The target was a phosphopantetheine-binding protein from Streptomyces: MTQESATEASLTHQTLEVLLRIHREVLDTEQVRGADNFFDRGGNSLLGIQVTRRIRSEFGVRVPAKAVFAAASLQDLAAVVAAARVEGARP

The starting design was a 67-residue minibinder: SNDEFEKLEKILAKLLFILFQLKKSVKKYAEKNGENSTETQKMLQIIEQMFKILEKELDIVEEKMKQ

The site was largely helical, with exposed hydrophobic side chains and several basic ones. From the binder's first helix, Glu9, Lys10 and Ala13 gathered around target Leu46, while Phe17 and Phe20 covered target Phe39, Phe69 and Ala70. The second helix set Leu58 against target Ile49 and paired acidic residues with target Arg53, Arg56, Arg62 and Lys66. All structures and changes in binding described here were computed, not measured. Each variant was built from the best design so far, the incumbent, and compared with it.

## Variant 1: position 9

Within the binder, lysine in place of Glu9 increased predicted affinity. The lysine still rested on target Leu46, and although the salt bridge from position 9 to target Arg53 disappeared, binder Asp59 formed one instead. Glu9's charge may have been dispensable with other acids nearby. Lys9 was carried forward.

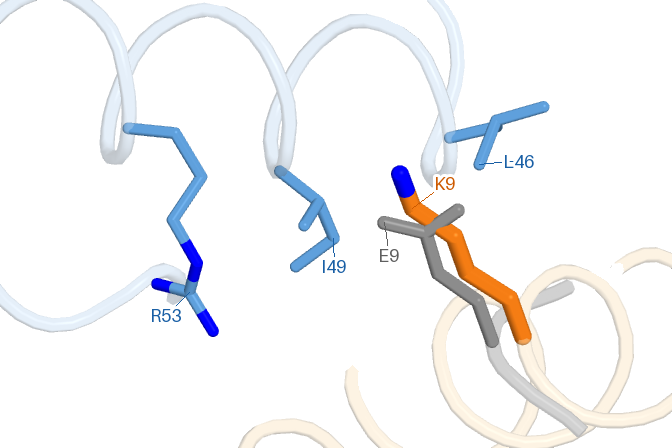
Lysine (orange) in place of Glu9 (gray), with target Leu46, Ile49 and Arg53 (blue). In every panel, a dashed line is a polar contact in that particular model; only those that persist from model to model count as bonds in the text.

## Variant 2: positions 13, 16 and 17

The variant with methionine in place of Ala13, glutamine in place of Leu16 and leucine in place of Phe17 was predicted to be strongly affinity-lowering. No reliable bound structure emerged. Ala13 had sat against target Ser45 and Leu46, where methionine may not have fitted. Losing Phe17's aromatic contacts or Leu16's marginal ones could also have contributed.

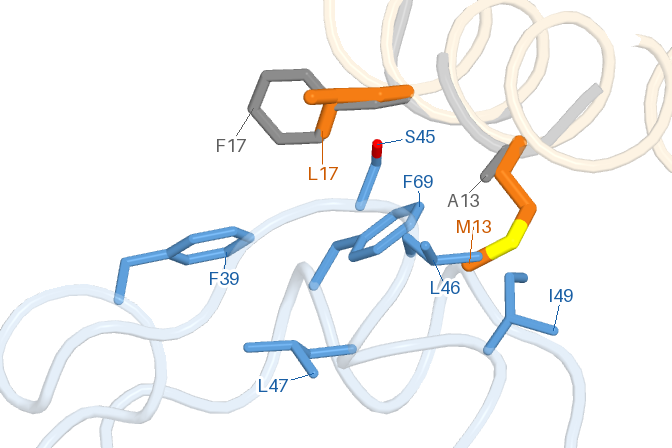
Leucine in place of Phe17 and methionine in place of Ala13, overlaid on the earlier pose beside target Phe39, Ser45, Leu46 and Phe69.

## Variant 3: positions 9 and 13

Arginine in place of Lys9, with phenylalanine in place of Ala13, was a large loss for predicted binding. The binder could not be placed with confidence. Both original residues had touched target Leu46. Since arginine preserved the charge and long side chain, the bulky ring at position 13 was the likelier cause.

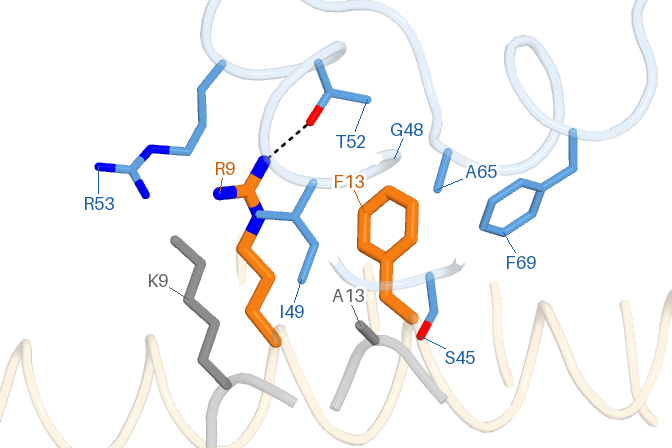
Phenylalanine in place of Ala13 and arginine in place of Lys9, near target Ser45, Ile49 and Arg53.

## Variant 4: positions 13 and 48

Carrying glycine in place of Ala13 and glutamine in place of Glu48, the binder was expected to bind far more weakly than the incumbent. Its position on the target became uncertain. Glycine removed the methyl group that had met target Ser45 and Leu46 and may have loosened the helix, while glutamine lacked the charge that had paired with target Lys66.

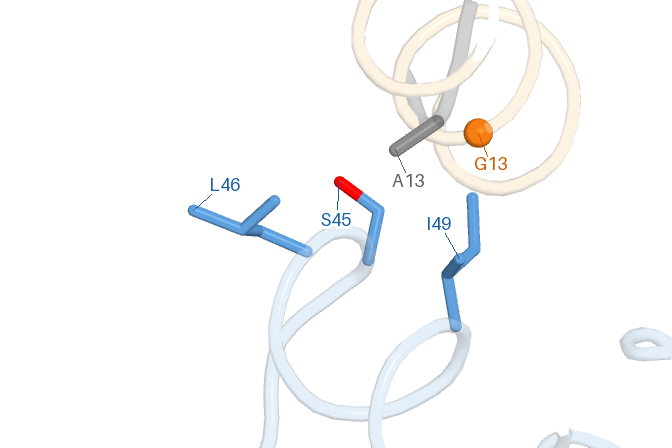
Glycine in place of Ala13, with target Ser45, Leu46 and Ile49.

## Variant 5: positions 14 and 21

Aspartate in place of Lys14 and leucine in place of Gln21 raised the binder's computed affinity. Lys14 had only grazed target Ser45, whereas Asp14 hydrogen-bonded to it, a natural pairing of carboxylate and serine. Binder Lys10 lost its packing on target Leu46, as did Phe17 on Ser45. Position 21 made no lasting target contact before or after, although leucine may have steadied the helix, so neither replacement could take sole credit. Both were kept.

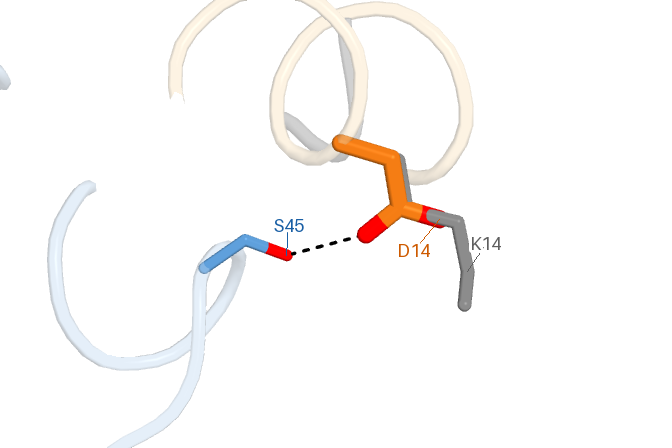
Aspartate in place of Lys14, beside target Ser45.

## Variant 6: position 62

Tryptophan in place of Glu62 was modelled as strongly affinity-lowering. The ring spread across target Leu46, Ile49, Gln50 and Arg53, and binder Glu63 picked up a salt bridge to Arg53 as Glu62's was lost. In this background, the wider contact apparently did not compensate for removing the acid.

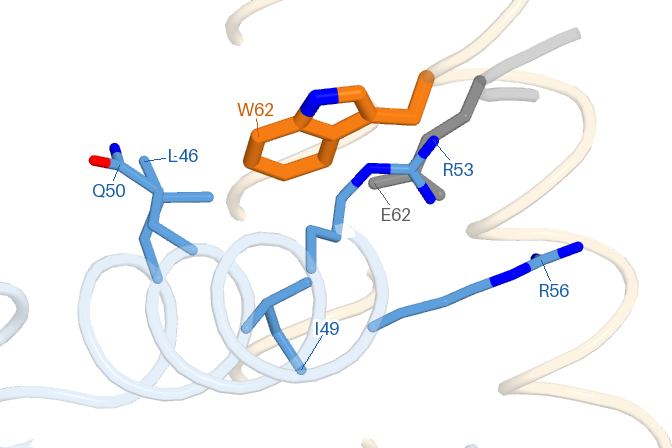
Tryptophan in place of Glu62, with target Leu46, Ile49, Gln50 and Arg53.

## Variant 7: positions 9, 13 and 20

Threonine in place of Lys9, glutamate in place of Ala13 and threonine in place of Phe20 amounted to a heavy loss for predicted binding. There was no dependable complex to inspect. Plausibly, glutamate crowded a charge against target Ser45 and Leu46, while the short threonines could not reproduce Lys9's contact with Leu46 or Phe20's with target Phe69 and Ala70.

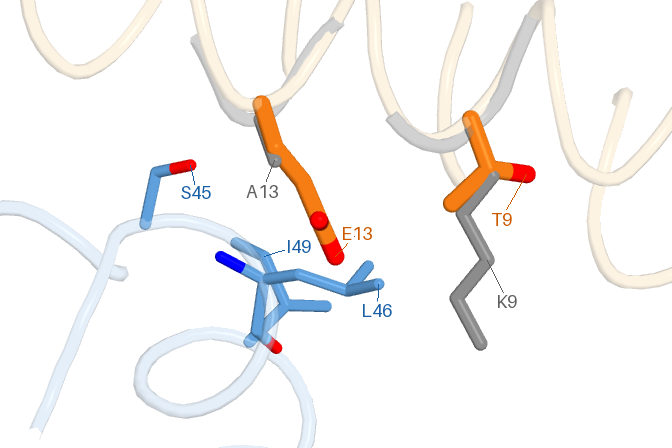
Glutamate in place of Ala13 and threonine in place of Lys9, overlaid on the earlier pose near target Ser45, Leu46 and Ile49.

## Variant 8: positions 17 and 48

With tyrosine in place of Phe17 and arginine in place of Glu48, the modelled interaction was much weaker than the incumbent's. Tyrosine retained the packing on target Phe39 and Phe69, but Arg48 lost the salt bridge to target Lys66 and found no stable partner. The charge reversal was the more visible problem, though a cost from the added hydroxyl could not be excluded.

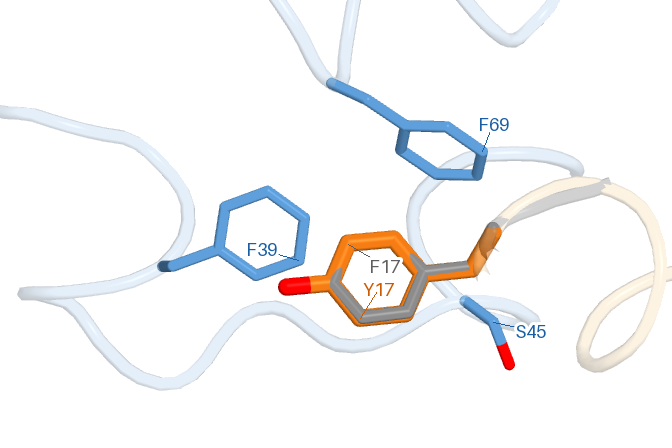
Tyrosine in place of Phe17, with target Phe39, Ser45 and Phe69.

## Variant 9: positions 9 and 17

Valine in place of Lys9 and methionine in place of Phe17 decreased predicted affinity. Valine scarcely reached target Leu46. Binder Lys10 gained that contact, while Ala13 traded it for target Ile49 and Asp59 lost its bridge to target Arg53. Methionine still covered target Phe39 and Phe69 and added Ser45, suggesting that a flexible hydrophobic chain could partly stand in for the ring.

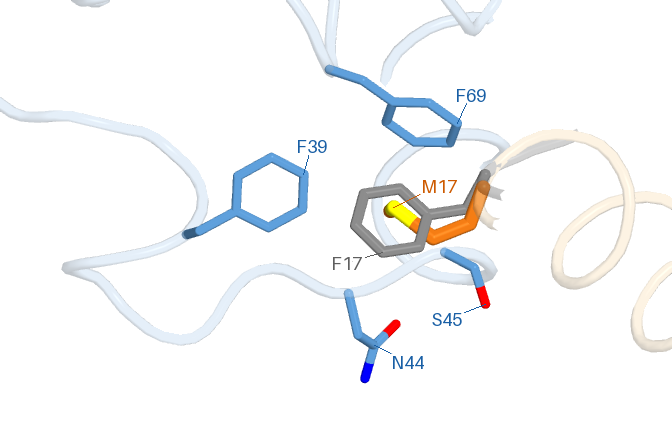
Methionine in place of Phe17, with target Phe39, Ser45 and Phe69.

## Variant 10: positions 55 and 59

The variant with phenylalanine in place of Glu55 and tyrosine in place of Asp59 was computed to be sharply affinity-lowering. It yielded no trustworthy binding mode. Glu55 had hydrogen-bonded to the backbone of target Ala65, and Asp59 had bridged to target Arg53 and Arg62. Uncharged rings probably could not replace these polar anchors.

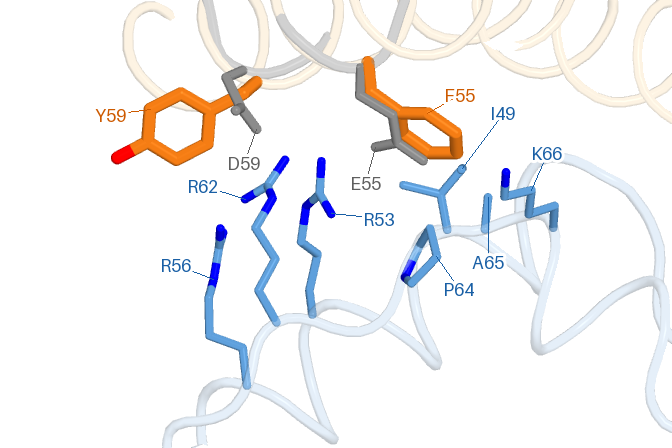
Phenylalanine in place of Glu55 and tyrosine in place of Asp59, overlaid on the earlier pose near target Arg53, Arg62 and Ala65.

## Variant 11: positions 13, 16 and 62

Tyrosine in place of Ala13, phenylalanine in place of Leu16 and aspartate in place of Glu62 were a large setback for predicted binding. The bound arrangement was left unresolved. Crowding at position 13, against target Ser45 and Leu46, was again plausible. However, Leu16 had only brushed the target and might not have had room to grow, and the shorter acid might have missed target Arg53.

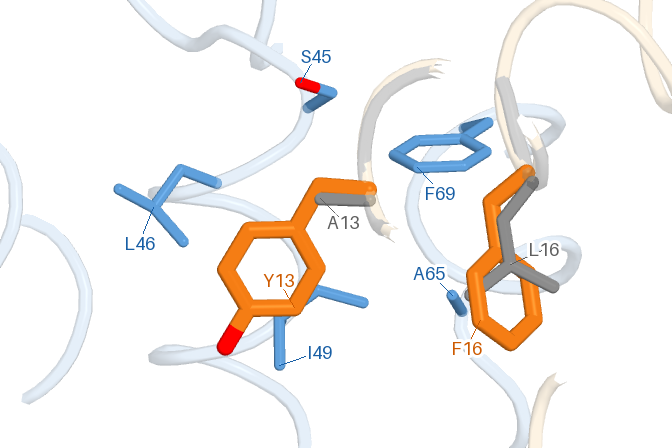
Tyrosine in place of Ala13 and phenylalanine in place of Leu16, overlaid on the earlier pose near target Ser45, Leu46, Ile49 and Phe69.

## Variant 12: positions 9, 23 and 62

Carrying glutamate in place of Lys9, tyrosine in place of Lys23 and tryptophan in place of Glu62, the binder formed a stronger predicted interaction than the incumbent. Glu9 lay against target Ile49 as well as Leu46, and Trp62 covered Ile49 and Arg53, giving up Glu62's salt bridge. Tyr23 hardly met target Lys66 but removed a like charge beside it. Binder Ala13, Phe17 and Phe20 gained packing on Ile49, Ser45 and Lys66 respectively, while Asp59 lost its bridge to Arg53.

Trp62 alone had fared badly, and Glu9 had earlier lost to lysine, so context mattered. Restoring one acid may have offset removing another, or relief of the repulsion at Lys66 may have outweighed both changes. All three replacements were carried forward.

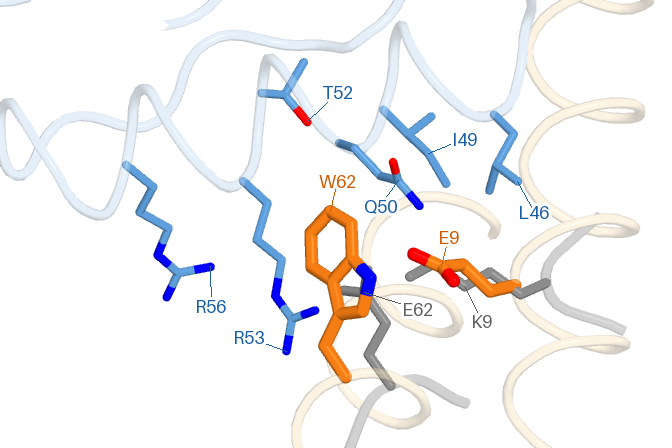
Tryptophan in place of Glu62 and glutamate in place of Lys9, with target Leu46, Ile49 and Arg53.

## Variant 13: positions 9, 17 and 58

Glycine in place of Glu9, tyrosine in place of Phe17 and isoleucine in place of Leu58 greatly reduced computed affinity. Glycine surrendered most of the packing on target Leu46 and Ile49, and Tyr17 kept target Phe39 and Phe69 but lost Ser45. Ile58 stayed on Ile49, which binder Ala13 left. New contacts from binder Leu16, Asp59 and Trp62 apparently could not offset these losses.

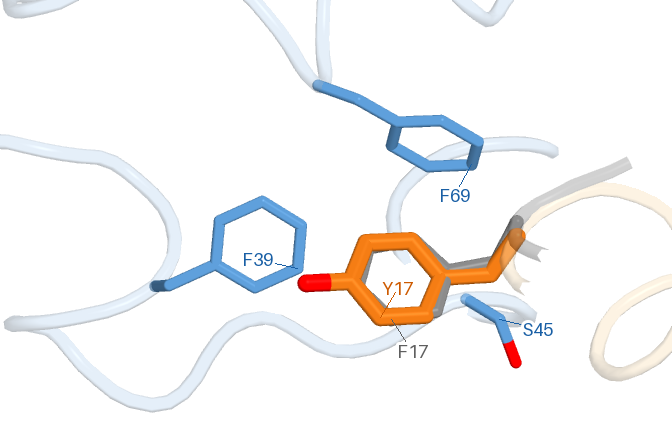
Tyrosine in place of Phe17, beside target Phe39, Ser45 and Phe69.

## Variant 14: positions 20 and 58

Tyrosine in place of Phe20, with isoleucine in place of Leu58, was predicted to be affinity-lowering. Tyr20 held target Phe69 and Ala70 but lost Lys66. Ile58 still met target Ile49, yet binder Ala13 and Trp62 no longer did, hinting that the altered branching disturbed the fit. Binder Asp59 also lost its bridge to target Arg56, although Glu9 gained one to Arg53 and Leu16 settled onto Phe69.

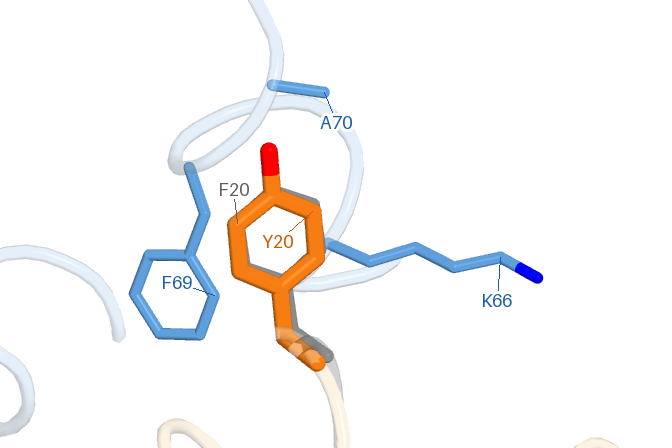
Tyrosine in place of Phe20, with target Lys66, Phe69 and Ala70.

## Variant 15: positions 10, 51 and 55

Arginine in place of Lys10, methionine in place of Phe51 and arginine in place of Glu55 were a major loss for modelled binding. No convincing complex resulted. Lys10 had leaned on target Leu46, and Phe51 on target Lys66. Arg55 was the chief suspect, since it could not accept Glu55's hydrogen bond from the target Ala65 backbone and brought positive charge to a basic surface.

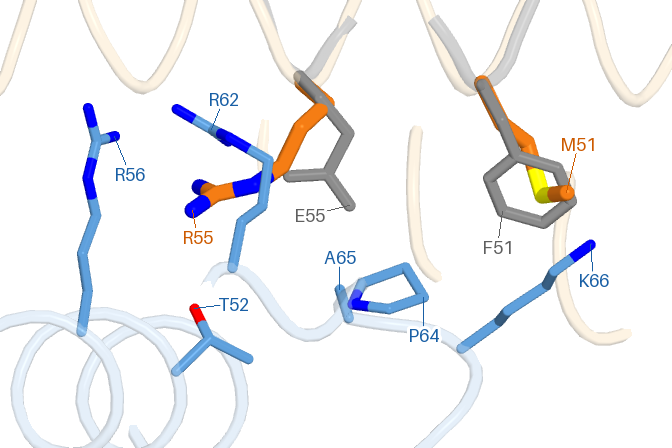
Arginine in place of Glu55 and methionine in place of Phe51, overlaid on the earlier pose near target Arg62, Ala65 and Lys66.

## Variant 16: positions 14 and 62

With leucine in place of Asp14 and glutamine in place of Trp62, the binder was expected to hold the target far more weakly than the incumbent. Leucine lost the hydrogen bond to target Ser45. Glutamine kept target Arg53 and hydrogen-bonded to Thr52, but left Ile49. Binder Glu9 and Ala13 also came off target Leu46, and Phe20 off Lys66. These losses seemingly outweighed a new Glu9 salt bridge and extra packing by binder Glu55.

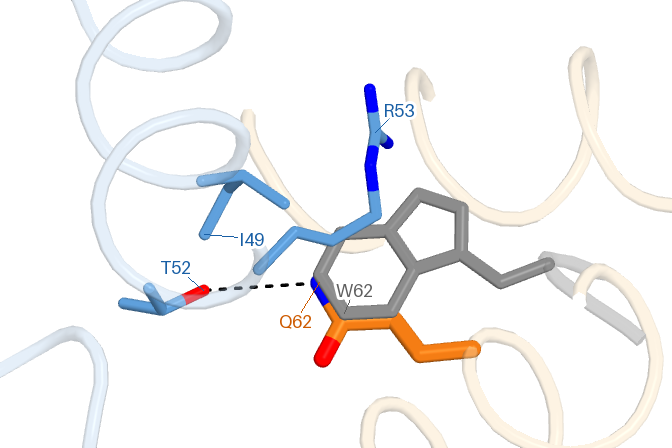
Glutamine in place of Trp62, with target Ile49, Thr52 and Arg53.

## Variant 17: positions 20 and 48

Asparagine in place of Phe20 and lysine in place of Glu48 sharply decreased predicted affinity. The binder had no well-defined placement. A small polar side chain replaced the ring that had covered target Lys66, Phe69 and Ala70, and the salt bridge to Lys66 presumably became a repulsion. Either might have been enough.

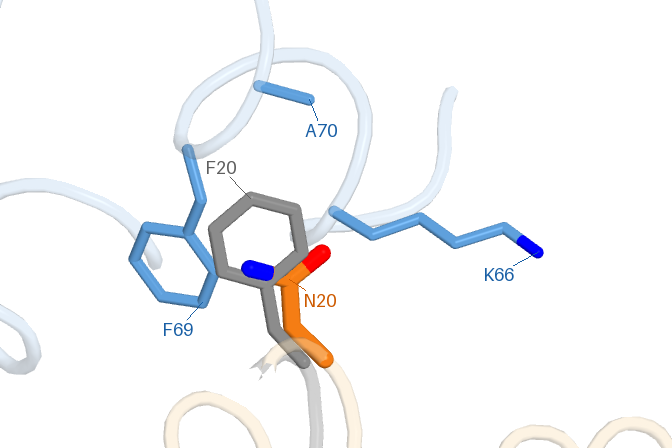
Asparagine in place of Phe20, with target Lys66, Phe69 and Ala70.

## The resulting design

The best design overall was variant 12: SNDEFEKLEKILADLLFILFLLYKSVKKYAEKNGENSTETQKMLQIIEQMFKILEKELDIVWEKMKQ

It differed from the start by Asp14, Leu21, Tyr23 and Trp62, with position 9 back at glutamate. Its interface was confidently modelled, and its predicted binding was far better than the starting design's.

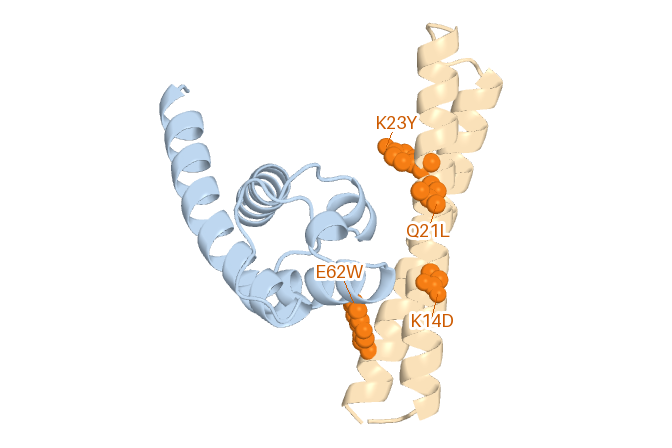
The final complex, with the target pale blue, the binder pale orange and side chains that differ from the start as orange spheres.

## What the predictions favored

On the binder's first helix, the predictions favored alanine at 13, close against target Ser45, Leu46 and Ile49. Every variant that changed it fared far worse, though none changed it alone. They also favored a side chain at 9 long enough to reach Leu46, aspartate at 14 for Ser45, and phenylalanines at 17 and 20 over the target's Phe39 and Phe69 patch. Variants with tyrosine or nonaromatic residues at those two positions all lost ground, again alongside other replacements.

On the second helix, they favored acids at 48, 55 and 59, serving target Lys66, the Ala65 backbone and the arginines respectively, with Phe51 on Lys66 and Leu58 on Ile49. Tryptophan at 62 was favored only in company with Glu9 and Tyr23. The predictions argued against bulk or glycine at 13, against trading the acids at 55 and 59 for rings, and against positive charge at 23, 48 or 55, near the target's Lys66.